# A nanobody at the surface of MsrA

The starting design was a nanobody (VHH) that set all three of its binding loops, the CDRs, against a loop-rich face of peptide methionine sulfoxide reductase MsrA. All structures and outcomes here were computed, and none has been checked by experiment.

Target sequence: MLNKQTLISIEDALPGREQPMQIEDCHFVNQSSLTAPLAHHQQQILLGMGCFWGAERLFWQLDGVVSTSVGYAGGFTPNPTYEEVCTGKTGHTEVVRVVFDERVISLAQLLAVFWEKHDPTQGMRQGNDLGTQYRSAIYTYSQDQQEIADKSKLQYQQALEAELRSTITTEIVPAGPYYFAETYHQQYLAKNPDGYCGIGGTGVCFPPSLQG

Starting nanobody: EVQLLESGGGLVQPGGSLRLSCAASGFSFSFYAMSWVRQAPGKGPEWVSGIFGGRAIPYYADSVQGRFTISRDNSKNTLYLQMNSLRAEDTAVYYCARLDPKYVVYPGDLYYIDSRGQGTLVTVSS

A model of the two together, with the target as the first chain:
Amino acid sequence: MLNKQTLISIEDALPGREQPMQIEDCHFVNQSSLTAPLAHHQQQILLGMGCFWGAERLFWQLDGVVSTSVGYAGGFTPNPTYEEVCTGKTGHTEVVRVVFDERVISLAQLLAVFWEKHDPTQGMRQGNDLGTQYRSAIYTYSQDQQEIADKSKLQYQQALEAELRSTITTEIVPAGPYYFAETYHQQYLAKNPDGYCGIGGTGVCFPPSLQG
Amino acid sequence: EVQLLESGGGLVQPGGSLRLSCAASGFSFSFYAMSWVRQAPGKGPEWVSGIFGGRAIPYYADSVQGRFTISRDNSKNTLYLQMNSLRAEDTAVYYCARLDPKYVVYPGDLYYIDSRGQGTLVTVSS
């Protein structure tokens, strides 16, 4: 039996390939570019919260989110396929890349959605989706983002403890490379409205500090 | 201010080895992807290797794959390039480069340089 709940070592990871995944650049929902460089007022963040189909939909709906895409990050295998990631032998987690306009929506507001909309206490799974590719993660692009993410984790942990819930297992570290998933995964639940969405939150609200 | 100070260059025989170092200061080193770029006499710059800040995953040009190893020590703010099995065509000035995190998201983006050092000369000659 494969042990998908133990993160693979770099030595055992699949070799991947040099050629990047070819994707269609146009966002199916809002027509934004998936690959455009960030404008001056824009930031990005990578969020792992289980199956990235449902995760992407949560974010493209928010005012201030400029674009989303789904992909793989946090692991070793370069330019992996979805099938390779599903083996648990790449080290990657499924992530949504969120490009947002910092003038309209803050990282703290995005992270409130992140914390509320999946169970960040499940280690190497999300609900019925078992494996390291479904681990909760925040991959950051600046020291400021890291500090905001770490603070939000403490705030949500306190809320969970007040409700007698488990300990957050989310990894929060500087971002490594992001690899696009295949085009058919991009905006999947918009393209396939009856598609499966397996993520769900703890039922615990993020603390009132975001209401101020 | 951003400072990148390369060292470790020199004269070496074909088949030999050198280890380049780059001391970085003036920025939060661990959040930046970094690269080595080289420029041989009379040629344009050539990207050699890059490394992301997160899990520090290394990437290499085909011309150096299997011979060179990029690494970083975030606790010392230092980037390294171990060069083995050196060849005459490796002769160049080697530059340590900080990449612009606004543009560097994918492995193919490891050439968006926003700052570089003064370089260190590597000469591979009999």

Residues are numbered sequentially along each chain, not by an antibody scheme. In CDR1, F31 rested against target S142, Q143, Q146 and P174. In CDR2, F52 covered target G176 and P177, G54 made a backbone hydrogen bond with target A175, and R55 lay along target G74 to F76 and formed a salt bridge with E171. CDR3 spanned target P37 to A39 and P177 to F180.

Each mutant was built on the best design so far, called the reference, and compared with it. Changes always refer to nanobody residues.

## The loops around target P174 to F180

Mutant 1 combined S30F and G53N. S30 had only grazed target P174, and G53 had no steady contact. Predicted binding was weaker than for the starting design, and the mutant could not be placed reliably. Added bulk beside F31 and F52 may have been hard to accommodate.

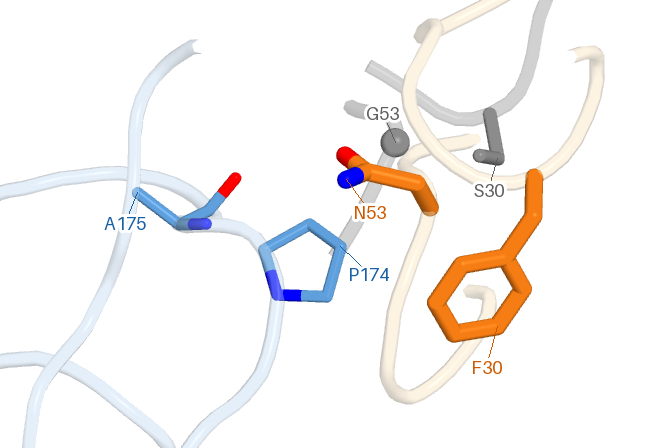
S30F and G53N near target P174 and A175, with old side chains in gray, new ones in orange and target residues in blue. Each close-up shows one of several predicted models, with close polar atoms joined by dashes; only those that persist from model to model count as bonds in the text.

Mutant 2 carried F31I and Y106D. F31 had occupied the target patch around S142 and P174, while Y106 had leaned on target Y178 and F180. The pair weakened predicted binding and left the pose uncertain. Two rings were gone, and a charged aspartate was probably a poor partner for an aromatic surface.

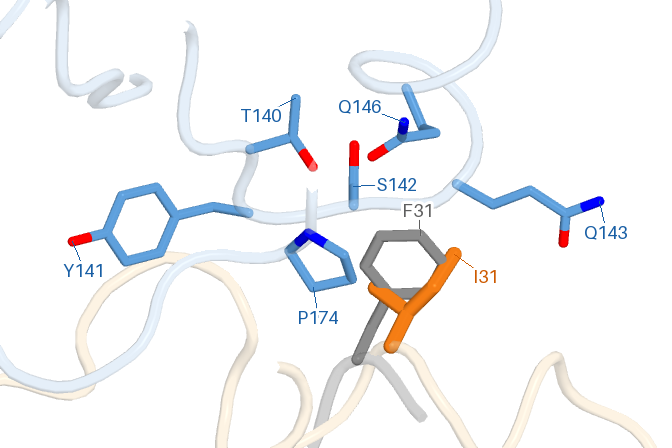
F31I beside target T140 to Q143, Q146 and P174.

In mutant 3, F52N and P107R replaced two residues that both touched target P177, with F52 also on G176 and P107 on Y179. Binding was predicted to be weaker. No dependable pose emerged, but polar side chains plausibly covered the target's nonpolar proline ring less well.

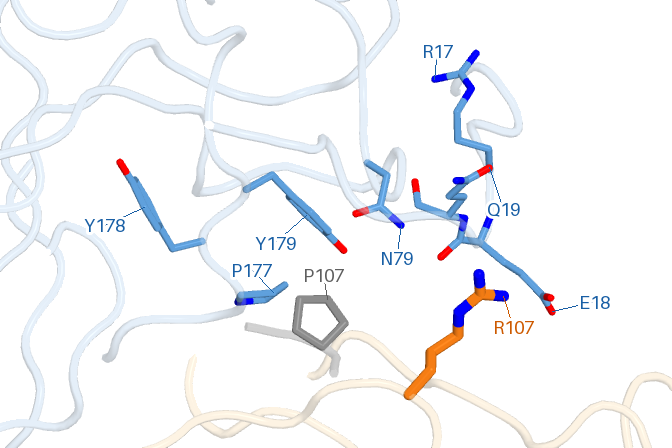
P107R laid onto the reference pose, with target R17 to Q19, N79 and P177 to Y179.

Mutant 4 paired F31L, at the target's S142 patch, with V105I. V105 had rested on target Y178 and shared a backbone hydrogen bond with it. Predicted binding fell, and the new contacts could not be assigned. Both changes kept hydrophobic character, suggesting that shape mattered at one or both sites.

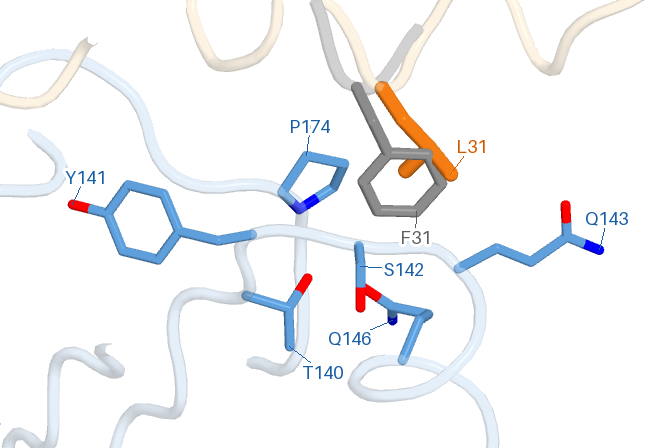
F31L among target T140 to Q143, Q146 and P174.

F31A and Y106M, in mutant 5, replaced the rings facing target S142 and P174 on one side and Y178 and F180 on the other. The result was weaker predicted binding, with no settled placement. Alanine probably left much of its patch uncovered, though its effect could not be separated from that of the methionine.

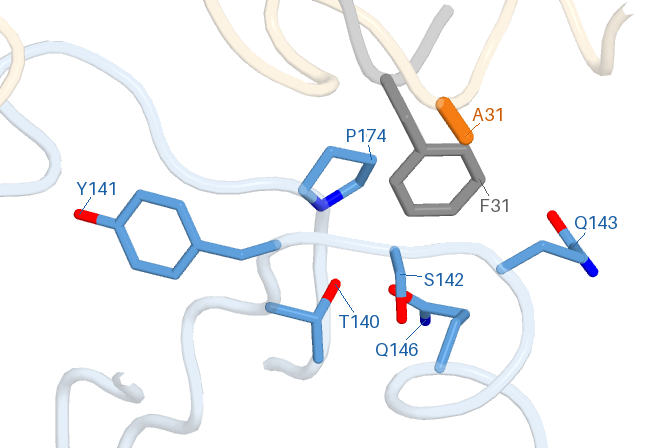
F31A facing target T140 to Q143, Q146 and P174.

Mutant 6 carried F31H and F52W, altering the phenylalanines on the target's S142 patch and on G176 and P177. Predicted binding was much stronger, and this mutant became the reference.

H31 hydrogen-bonded to target T140 and the backbone of S142, and also lay against Y141 and P174. W52 kept the same partners as F52. CDR3 adjusted too: P101 and K102 gained backbone hydrogen bonds to target Q44 and L38, respectively, and V104 met target F180. Meanwhile V105 lost its hydrogen bond to target Y178, and Y106 left Y178 and F180. Histidine likely suited a partly polar patch by offering a flat ring that could also hydrogen-bond, while tryptophan offered the proline a broader face. Neither change was tested alone.

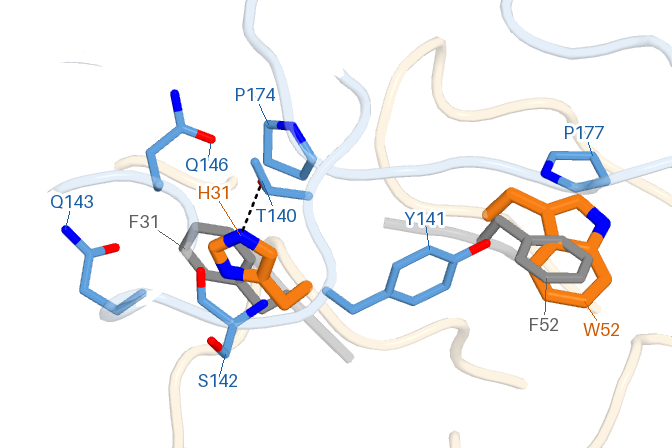
F31H and F52W with target T140 to Q143, Q146, P174 and P177.

## CDR1 and the CDR2 turn

With H31 and W52 carried forward, mutant 7 added S28P and G53F. S28 had brushed target Q143, and G53 had lightly touched target A175 and G176. Predicted binding dropped sharply, and no reliable pose remained. Proline may have distorted CDR1, or phenylalanine may have crowded the turn.

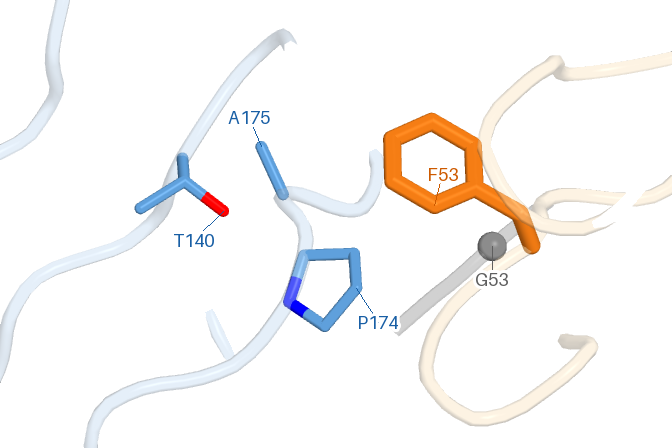
G53F near target T140, P174 and A175.

Mutant 8 introduced H31S and W52Y, where H31 had bonded to target T140 and S142 and W52 had covered target G176 and P177. Binding was predicted to be far weaker, with the placement unresolved. Serine can hydrogen-bond and tyrosine is aromatic, so those properties alone seemed insufficient without the right reach and shape.

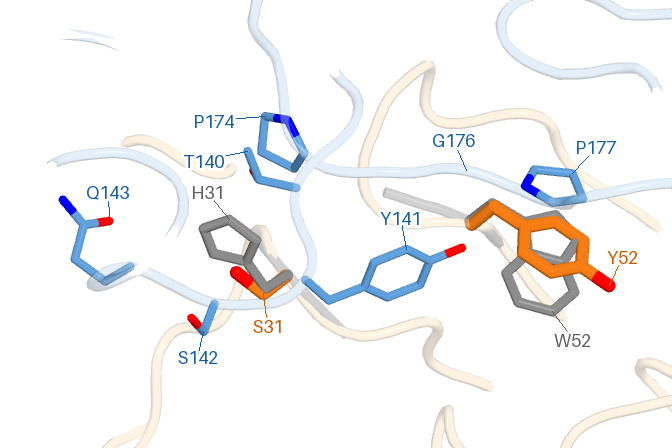
H31S and W52Y laid onto the reference pose, with target T140 to Q143, P174, G176 and P177.

Mutant 9 combined W52I and R55S. W52 had sat on target G176 and P177, and R55 had run along target G74 to F76, hydrogen-bonding to the G74 backbone. Much weaker predicted binding followed. The pose was uncertain, but the two smaller side chains probably buried less of the target.

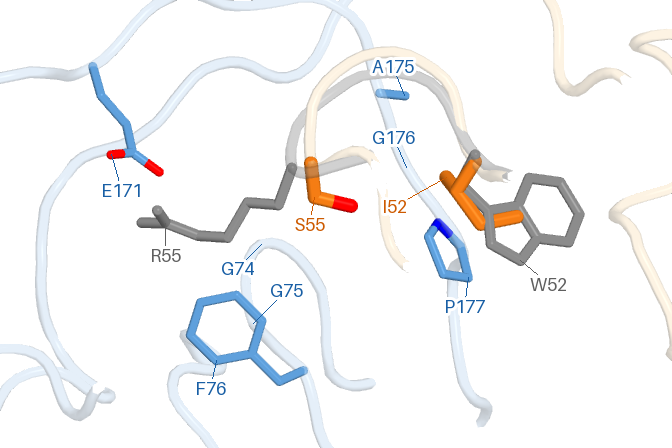
W52I and R55S laid onto the reference pose, with target G74 to F76, E171 and A175 to P177.

## CDR2 and the tip of CDR3

Mutant 10 carried Y59L and V104A. In the reference, Y59 had no lasting contact, whereas V104 touched target R97, Y178 and F180. Predicted binding was about the same, and the reference was kept. Neither new residue held a steady contact, and the nanobody shifted: P101 lost its bond to target Q44, while Y106 reached target F180 and P107 reached Y179. These gains may have offset the losses.

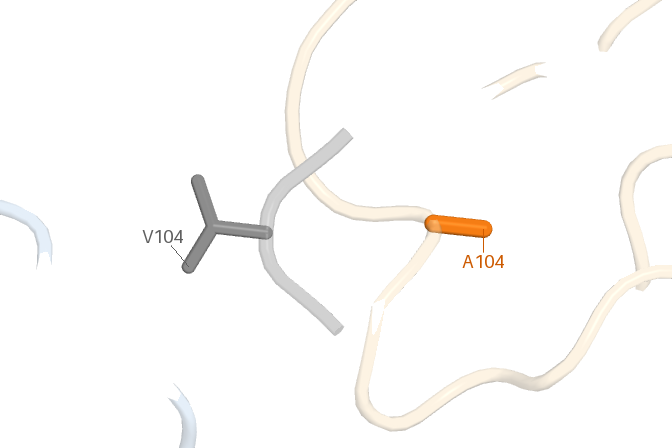
V104A with the old binder laid onto the new pose and no target residue close enough to be drawn.

In mutant 11, R55S shortened the side chain lying along target G74 to F76, and Y106F removed a hydroxyl from a residue with no steady target partner. Predicted binding weakened greatly, leaving no trustworthy pose. Serine may have been too short to cover that target loop, although Y106F could also have contributed.

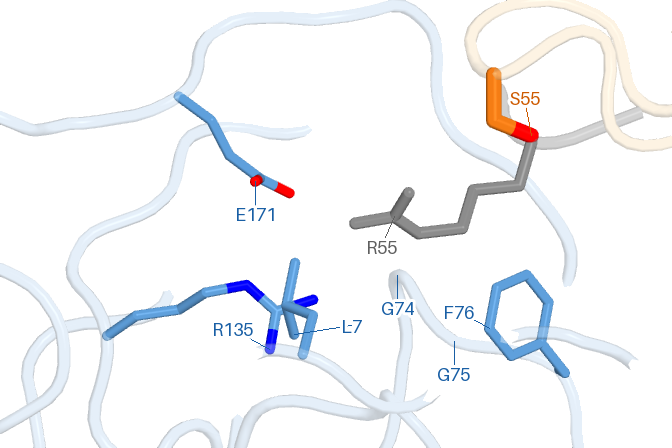
R55S near target G74 to F76, R135 and E171.

Mutant 12 brought together G54P and Y106G. G54 had skimmed target P174 to G176, and Y106 had no regular contact. This mutant was predicted to bind far more weakly. Yet P54 settled against those same target residues, and G106 grazed Y178. V105 regained its backbone bond and packing with target Y178, and P107 met Y179, though V104 lost F180. The contacts did not explain the result. Stiffening one loop and loosening another may have carried a conformational cost.

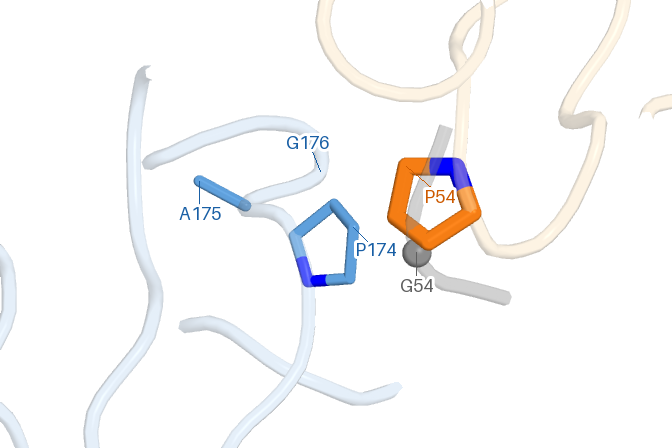
G54P beside target P174, A175 and G176.

## CDR2 between target G74 and A175

Mutant 13 paired R55L with Y59F. R55 had contacted target G74 to F76, close to the like charge of target R135, while Y59 had no steady partner. Predicted binding hardly moved, and neither change was carried forward. L55 covered the same loop without the hydrogen bond, and F59 stayed free of lasting contact. Arginine's charge and hydrogen bond thus appeared dispensable, perhaps because losing them also relieved repulsion from R135.

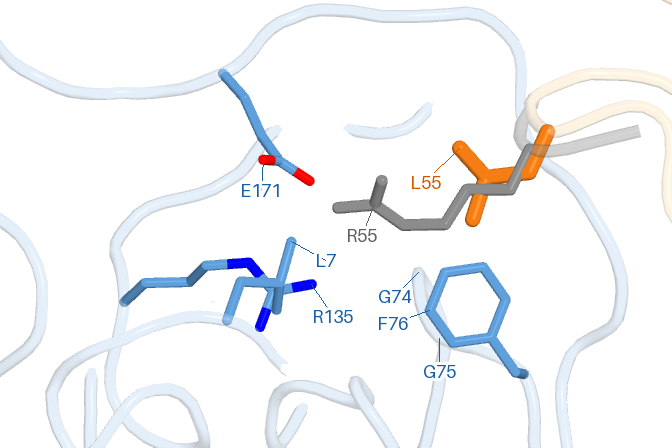
R55L with target G74 to F76, R135 and E171.

G54R and R55N, in mutant 14, changed neighbors that had respectively brushed target P174 to G176 and lain along G74 to F76. Predicted binding was much weaker, and the mutant found no clear placement. The turn may have lacked room for arginine, and asparagine may have covered the target loop poorly.

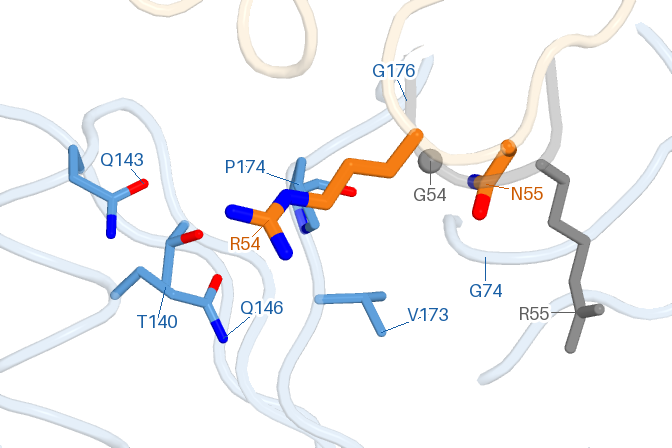
G54R and R55N laid onto the reference pose, with target residues including G74, V173, P174 and G176.

Mutant 15 made the changes S28M and G54S at two light contacts, with target Q143 and with P174 to G176. It showed a large loss of predicted binding and had no dependable pose. Since serine is small, the turn may have relied on backbone angles that favor glycine, but S28M could equally have been responsible.

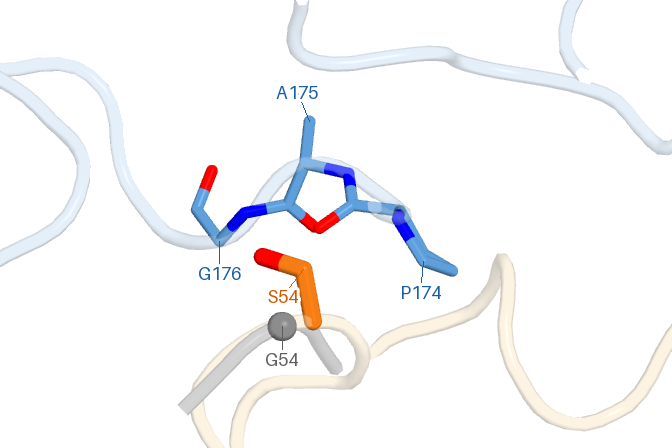
G54S laid onto the reference pose, beside target P174 to G176.

Mutant 16 combined R55Y and Y106F. R55 had lain on target G74 to F76, and Y106 had lacked a steady contact. Binding was predicted to be much weaker. Y55 only grazed target F76 and F106 found no partner, although G54 gained a backbone hydrogen bond with target A175. In this pairing, tyrosine apparently gave up arginine's contacts without replacing them.

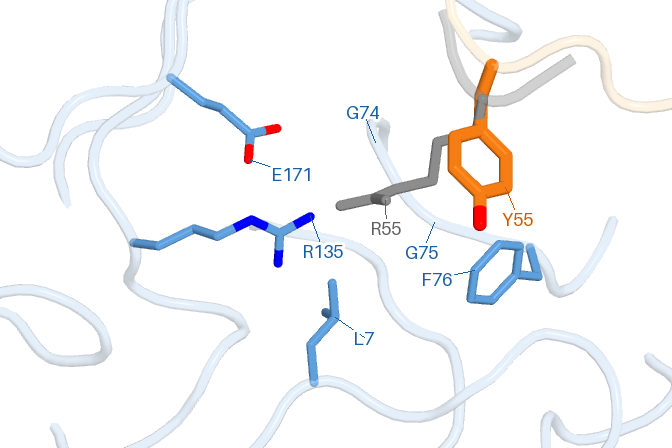
R55Y near target G74 to F76, R135 and E171.

Mutant 17 combined R55Y and V105I. R55 had the same contacts with target G74 to F76, and V105 had no steady partner in the reference. Predicted binding became much stronger, making this the new reference.

Here Y55 hydrogen-bonded to target E171 and rested against E171 and V173. I105 only brushed target P177, but Y59 and P107 now packed against that proline, and Y106 met target Y179. Since mutant 16 also carried R55Y, tyrosine at that position did not guarantee a gain. Its value seemed to depend on CDR3, where I105, the retained Y106, or both may have helped seat the nanobody so that Y55 reached E171.

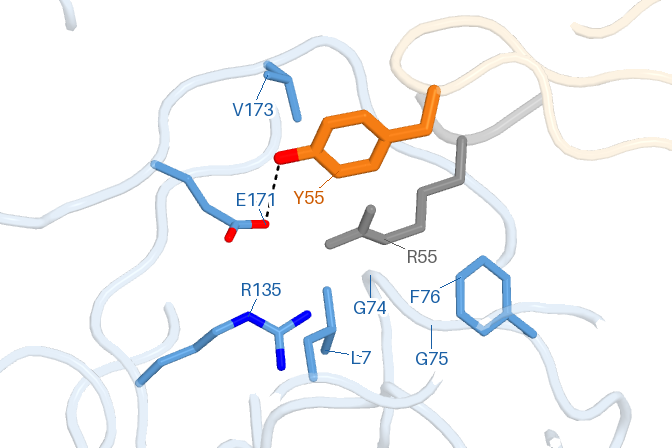
R55Y near target G74 to F76, R135, E171 and V173.

## The whole interface

Mutant 17 was the best design overall. It carried F31H, F52W, R55Y and V105I, had a confidently modelled interface, and was predicted to bind much more strongly than the starting design.

Final nanobody: EVQLLESGGGLVQPGGSLRLSCAASGFSFSHYAMSWVRQAPGKGPEWVSGIWGGYAIPYYADSVQGRFTISRDNSKNTLYLQMNSLRAEDTAVYYCARLDPKYVIYPGDLYYIDSRGQGTLVTVSS

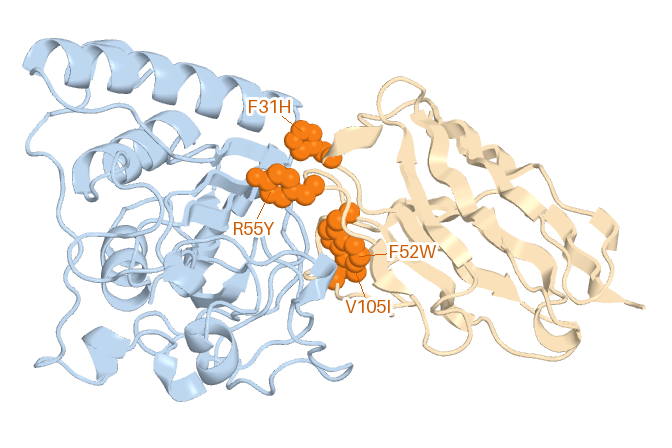
The whole final complex, with the target in pale blue, the nanobody in pale orange and the side chains that differ from the start as orange spheres.

The predictions favored three rings across CDR1 and CDR2: a histidine at 31 that hydrogen-bonded to target T140 and S142, a broad tryptophan at 52 over target G176 and P177, and a tyrosine at 55 reaching target E171 and V173. That tyrosine was favored in the company of I105 and Y106.

Around them, the favored design used mostly nonpolar packing. I57 met target F76 and Y103 met target P37, while V104 rested on target R97 and F180. Y59, Y106 and P107 together covered target P177 and Y179. The backbones of P101 and K102 added hydrogen bonds to target Q44 and L38. Positions 59 and 104 had tolerated substitution in the preceding reference.

The predictions disfavored mutants with small or aliphatic residues at 31, smaller side chains at 52, short polar residues at 55, or replacements for G53, G54 or Y106. Because changes always came in pairs, these were patterns across mutants rather than isolated effects. Overall, the predictions favored a binder that kept its CDR2 glycines, covered target P177 broadly, and brought hydrogen-bonding rings to target T140 and E171.